Substitutions in a nanobody designed against a Deinococcus DUF4326 protein

The target was a DUF4326 domain-containing protein from Deinococcus.

Target sequence: MTHRLLGTVEIGNVRTLVKERGKTYVYVGRGRAPDGLEHAHLGNPFVVGAGYAQGEAAAAFLPWLRTEYRRGAVIRRTLEDLARRVRAGEHLVLVCWCAPRPCHAEHLRSAVLGLAAQD

Starting nanobody, numbered sequentially along the chain: QVQLVESGGGLVQAGGSLRLSCAASGSLFDIAARGWYRQAPGKQRELVAAILGPDALMYADSVKGRFTISRDNAKNTVYLQMNSLKPGDTAVYYCNLIRRRRYGFAYYWGQGTQVTVSS

Co-folded model of the target and the binder:
Amino acid sequence: MTHRLLGTVEIGNVRTLVKERGKTYVYVGRGRAPDGLEHAHLGNPFVVGAGYAQGEAAAAFLPWLRTEYRRGAVIRRTLEDLARRVRAGEHLVLVCWCAPRPCHAEHLRSAVLGLAAQD
Amino acid sequence: QVQLVESGGGLVQAGGSLRLSCAASGSLFDIAARGWYRQAPGKQRELVAAILGPDALMYADSVKGRFTISRDNAKNTVYLQMNSLKPGDTAVYYCNLIRRRRYGFAYYWGQGTQVTVSS
């Protein structure tokens, strides 16, 4: 057990969100951020109904995200910033429209937590 | 801003092969994905194959091992090599290009090319 108090990463849905003190809400969907939420610009390019069945859009997001991260793109810098905030003890809620259904936000949560666990 | 032109469709006997081409022109920057989709009569459009970012590939289960997506960056062209064709592969095939934008994505589609597989 380390003495360092890491923050957390949760997933919220815009439609059911109840904001709590001490948590930071970050929009990870496409389009403009609702309710003035901080926008991460981490939306999923793969859209259900435009050739992807339910769940396939979320599945396609992971290999795409990995490729963008390796390129050192804006997405990499954004994920690293979120990870630094978690390392500093911030409690993040990644907000989308799809949870609890399969959602690209789950891949983002895993990526941020993985990066935050690194030195 | 982006124009996509498909070619290479036609009539082929079951077991045969076709190669589809999709030439792109216009504003070809910040590309998130390029791919092939198809729509058979009475069915929803479905993904066939995609190049996700610079180097990740995705295929529909129904075409794995038979179809290969590839690209020629000098010609801004994406190809779909279709081998061991079955009557169930009969559809209009559309190429697609997705560009990244600040708050989302722009989606571009070709006009489609008919593939008909006779028994």

All structures and changes in binding were computed, and none was measured.

The first variant was A32P+Y103R+Y107T. In the starting binder, Ala32 contacted target Trp64, Tyr103 lay against target Gly31, His39 and His41, and Tyr107 hydrogen-bonded to the backbone of target Pro45. Predicted binding went down sharply with these substitutions. No reliable bound structure emerged, and although proline may have distorted CDR1, its effect could not be separated from the others.

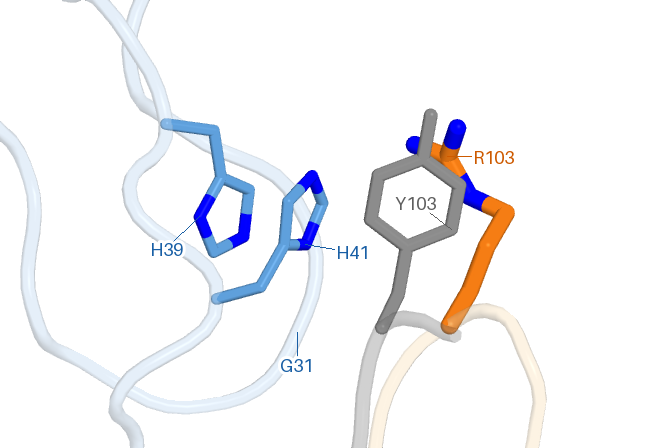
Y103R is shown with the old side chain in gray, the new one in orange, and target Gly31, His39 and His41 in blue. Throughout, dashed lines are the polar contacts of just the one model drawn; the text goes by what most predictions agree on, which may be fewer bonds.

L52Y+G53W+M58S altered CDR2, where Leu52 rested on target Phe46, Pro63 and Trp64, Gly53 grazed the helix bearing Trp64, and Met58 touched target Ala60. With these substitutions in place, the binder was expected to bind far worse. It could not be placed with confidence, perhaps because two adjacent aromatic side chains crowded the helix.

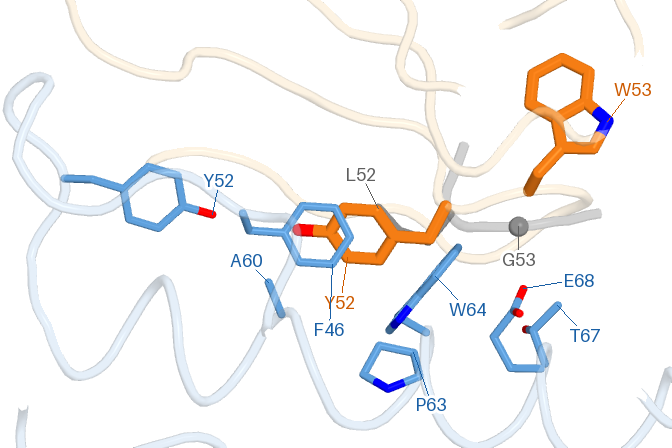
L52Y+G53W is shown beside target Phe46, Pro63, Trp64 and Thr67.

A32Q+L52N+G53D replaced three binder residues that touched or bordered target Trp64. The combination was predicted to make the nanobody bind worse, and its position became uncertain. Polar groups are costly to bury without hydrogen-bond partners, so they may have suited this largely nonpolar patch poorly.

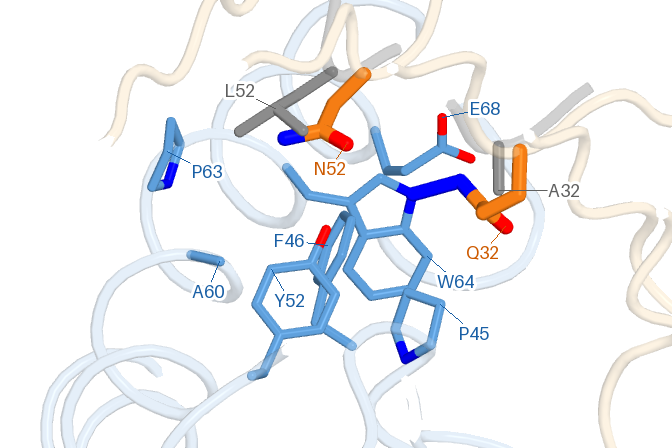
A32Q+L52N is shown with target Phe46, Pro63 and Trp64.

A32M+A33G+R102V changed the CDR1 alanines, which met target Trp64 and Phe46 respectively, and Arg102, whose backbone hydrogen-bonded to target His41. Once the binder acquired these substitutions, the modelled complex was less stable. Its contacts were unresolved, but methionine may have been too bulky, or glycine may have loosened the loop.

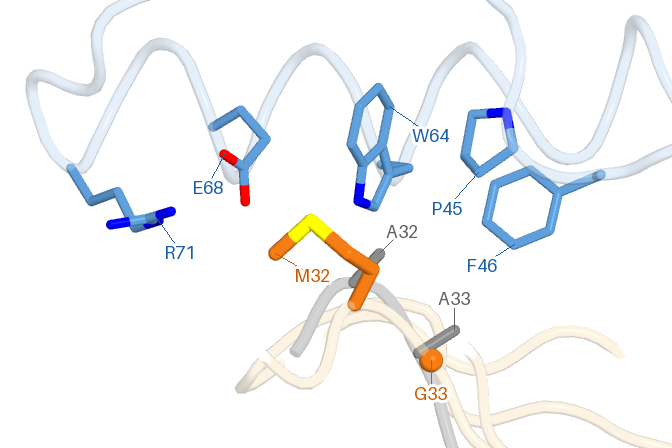
A32M+A33G is shown near target Pro45, Phe46 and Trp64.

A50V+L52K+G53Y returned to CDR2, replacing Ala50, which brushed target Tyr52, along with Leu52 and Gly53 beside target Trp64. Predicted affinity showed a large decline from the current lead, still the starting design. No dependable arrangement was found; a charge against the hydrophobic patch and a ring in place of glycine were both plausible causes.

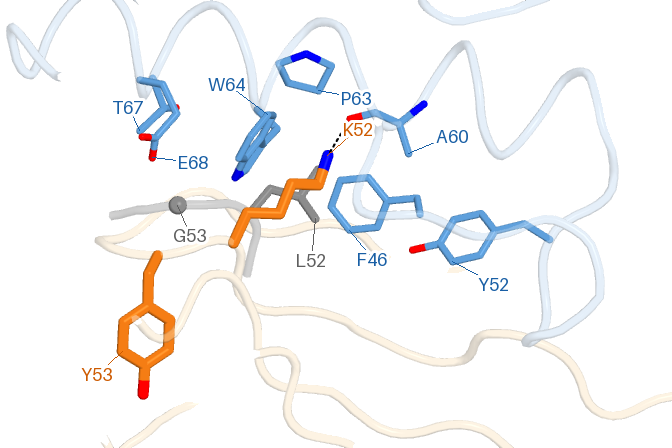
L52K+G53Y is shown with target Phe46, Pro63, Trp64 and Glu68.

In P54V+F105L+Y107H, the original Pro54 had touched target Thr67 and Arg71, Phe105 had sat among target Arg30, Gly43, Asn44, Pro45 and Trp64, and Tyr107 had met target Pro45 and Val47. When the binder was modified in this way, its computed affinity fell steeply. Without a credible complex, the contacts offered no explanation.

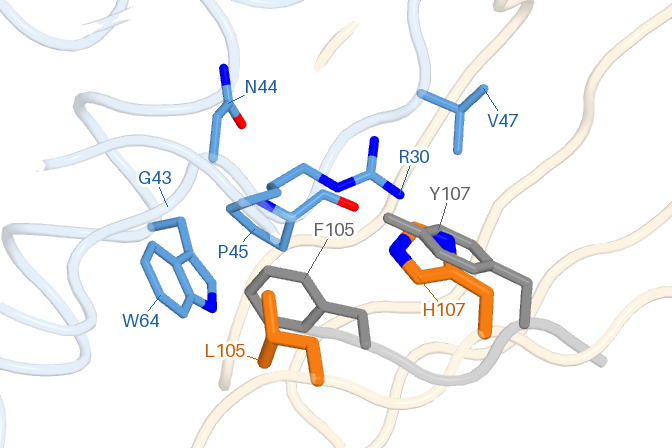
F105L+Y107H is shown beside target Arg30, Pro45, Val47 and Trp64.

G53T+Y103F+F105V enlarged the glycine by the target helix, removed the hydroxyl from the tyrosine by target His41, and shortened the side chain on target Pro45 and Trp64. Predicted binding went down. The binding geometry was unclear, although a beta-branched residue may have fitted poorly at binder position 53 or 105.

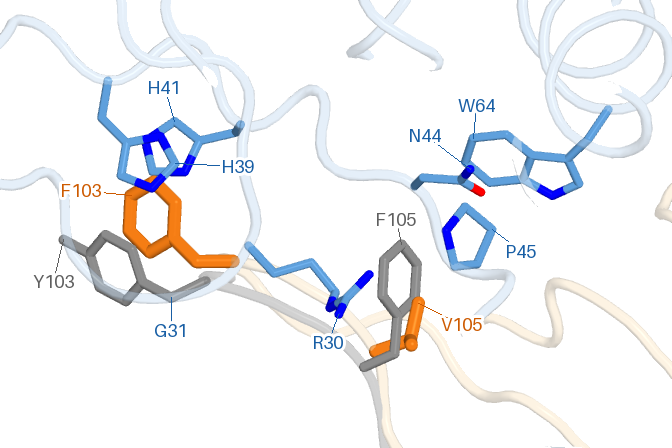
Y103F+F105V is overlaid on the earlier design's pose, with target His39, His41, Pro45 and Trp64.

D55Q+R100F+F105T replaced Asp55, which formed a salt bridge with target Arg70; Arg100, which hydrogen-bonded to the backbone of target His41 and touched Ile75; and Phe105, which lay on target Pro45. With these in place, the binder was expected to bind much more weakly. No trustworthy structure resulted, and the loss of either polar interactions or aromatic packing could have contributed.

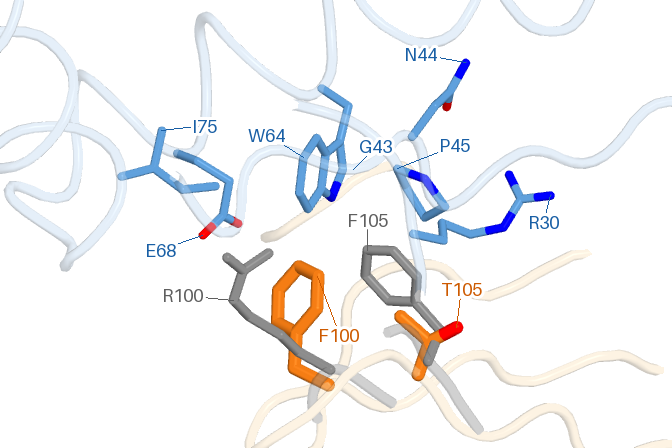
R100F+F105T is overlaid on the earlier design's pose, with target Pro45, Trp64, Glu68 and Ile75.

F105G alone removed the CDR3 ring that lay between target Trp64 and the loop from Gly43 to Pro45. It was predicted to make the nanobody bind far worse, with no well-defined placement. The position probably needed a side chain to fill this space, although the flexibility of glycine may also have mattered.

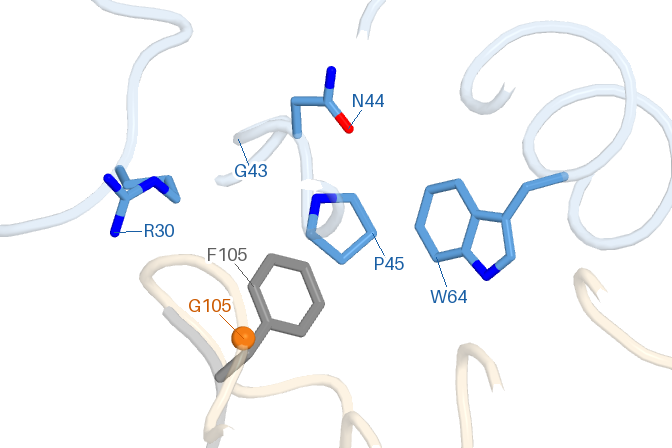
F105G is shown with target Arg30, Gly43, Asn44, Pro45 and Trp64.

L52I+R100L+F105L moved the branch point of the side chain on target Phe46, Pro63 and Trp64, and put leucines in place of the arginine by target His41 and the ring on target Pro45. With these substitutions, the modelled complex was much less stable. Its structure was uncertain, so the loss could not be traced to any one of them.

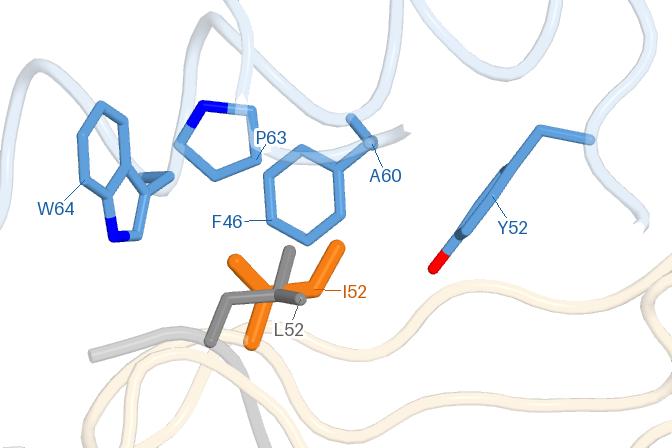
L52I is shown with target Phe46, Ala60, Pro63 and Trp64.

R34M changed a CDR1 arginine that had no persistent contact with the target. Predicted affinity showed no clear departure from the starting design, which remained the current lead. Methionine also lacked a regular partner, which probably explained the result. Elsewhere, binder Arg100 exchanged its hydrogen bond to target His41 for a salt bridge with Glu68, close to the like charge of target Arg71.

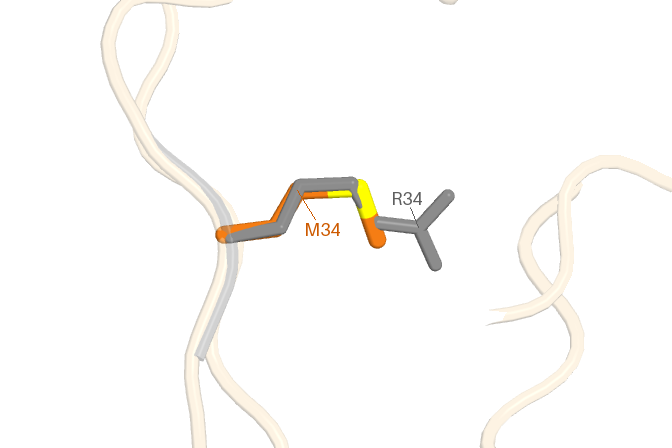
R34M is shown with no target residue near enough to be drawn.

F105L, now on its own, replaced the ring beside target Pro45 and Trp64 with a smaller aliphatic group. The computed affinity of the modified binder held roughly steady, and the substitution was not retained. Leucine touched only target Pro45, and the binder shifted: framework Tyr37 left target Gly51 and Tyr52 for Val48, while binder Leu47 reached target Phe46. These contacts may have offset the lost packing. The result suggested that the two earlier declines with F105L involved the accompanying substitutions.

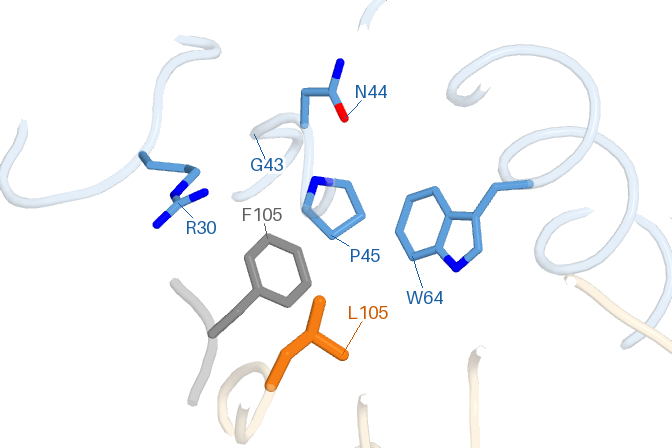
F105L is shown with target Arg30, Gly43, Asn44, Pro45 and Trp64.

M58F replaced a CDR2 methionine whose only partner was target Ala60. Predicted binding went up sharply, and this variant became the current lead. The phenylalanine spanned target Glu56, Ala59 and Ala60, and its rigid, flat ring probably covered this stretch of helix, with its small alanines, better than a flexible chain had. The binder also shifted, so that its Tyr37 hydrogen-bonded to the backbone of target Phe46 and touched Val48, its Leu47 met target Phe46, and its Ala32 left target Trp64. Since a partly similar shift had brought no gain with F105L, the packing of the ring itself seemed important.

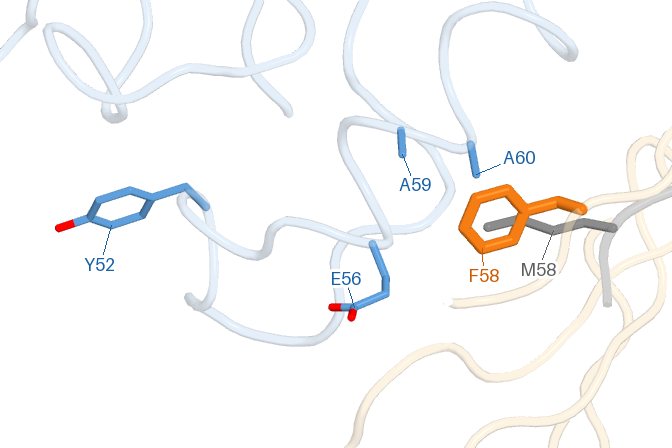
M58F is shown with target Tyr52, Glu56, Ala59 and Ala60.

L52I+P54Y+Y107R was added to the M58F design. There, binder Leu52 rested on target Phe46, Pro63 and Trp64, binder Pro54 no longer had a regular partner, and binder Tyr107 touched target Pro45 and hydrogen-bonded to its backbone. With the three substitutions in place, the binder was expected to bind better, and all were carried forward in the current lead. Isoleucine kept the same partners as leucine, and Tyr54 made no lasting contact. Arg107 hydrogen-bonded to the backbones of both target Pro45 and Val47, despite lying near the positive charge of target Arg30, and binder Ala32 regained its packing against target Trp64. Arginine is long and carries several hydrogen-bond donors, which may have suited this exposed loop backbone, but no variant isolated its contribution.

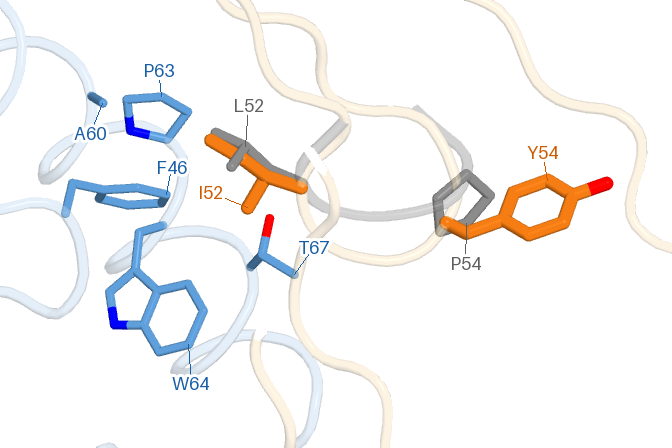
L52I+P54Y is shown with target Phe46, Pro63, Trp64 and Thr67.

R99L+R100L+Y103H altered CDR3 of the current lead. Binder Arg99 had no consistent target contact, Arg100 lay against target Glu68 and Arg71 and formed a salt bridge with the former, and Tyr103 touched target His41. The combination was predicted to make the nanobody bind far worse, and it was not kept. No reliable complex was obtained, although leucine could not have preserved the salt bridge, which offered one possible explanation.

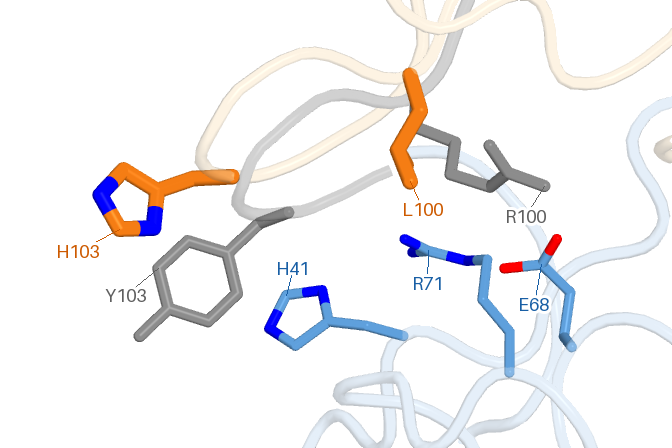
R100L+Y103H is overlaid on the earlier design's pose, with target His41, Glu68 and Arg71.

Y103H alone exchanged the tyrosine on target His41 for a smaller ring. With this substitution, the modelled complex was about as stable as before, and the current lead was unchanged. Histidine still lay against target His41, so either ring appeared adequate there. This pointed to the removal of binder Arg99, Arg100 or both as the likelier cause of the preceding decline.

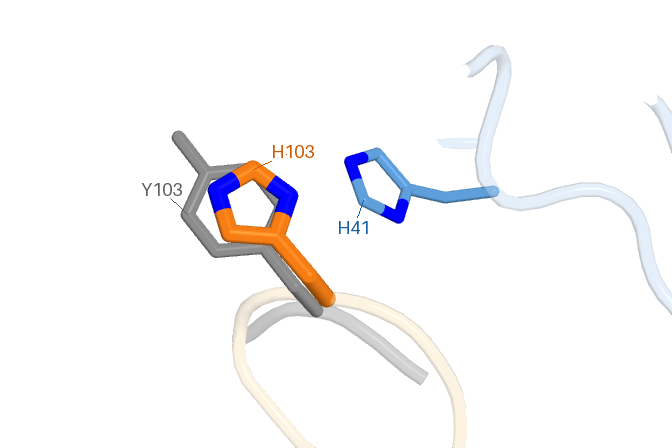
Y103H is shown beside target His41.

The best design overall therefore carried L52I+P54Y+M58F+Y107R. It was predicted to bind far better than the starting nanobody, although its interface was modelled with only moderate confidence.

Final sequence: QVQLVESGGGLVQAGGSLRLSCAASGSLFDIAARGWYRQAPGKQRELVAAIIGYDALFYADSVKGRFTISRDNAKNTVYLQMNSLKPGDTAVYYCNLIRRRRYGFARYWGQGTQVTVSS

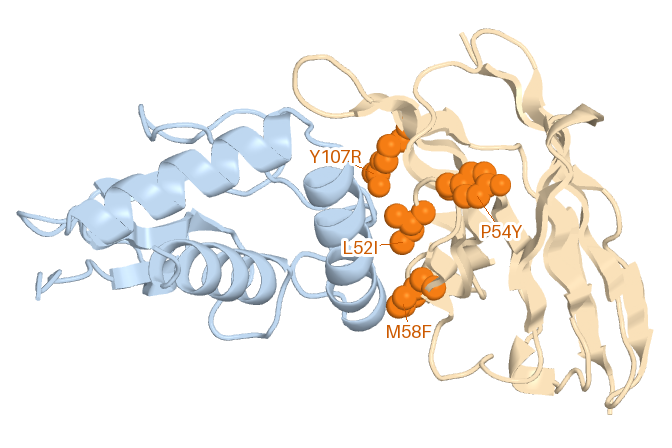
The whole final complex is shown with the target in pale blue, the binder in pale orange, and the side chains that differ from the start as orange spheres.

Taken together, the predictions favored a binder that covered the target loop from Pro45 to Val48 and the helical surface from Glu56 to Glu68. The clearest preference was for phenylalanine at binder position 58, against target Glu56, Ala59 and Ala60. Around target Pro45, Phe46 and Trp64, the favored designs had small alanines at positions 32 and 33, leucine or isoleucine at 52, and a sizeable hydrophobic side chain at 105, where leucine could stand in for phenylalanine but glycine could not. Binder Ile98 and framework Tyr37, Arg45, Leu47 and Trp109 also met the target loop, although they were never varied. Position 103 accepted tyrosine or histidine beside target His41.

On the weaker evidence of combined substitutions, the predictions also favored arginine at binder position 100, paired with target Glu68, and at 107, hydrogen-bonded to the target loop backbone. With the same caution, they argued against polar, charged or aromatic residues at binder position 52, against enlarging Ala32 or Gly53 beside target Trp64, and against hydrophobic replacements for Arg100.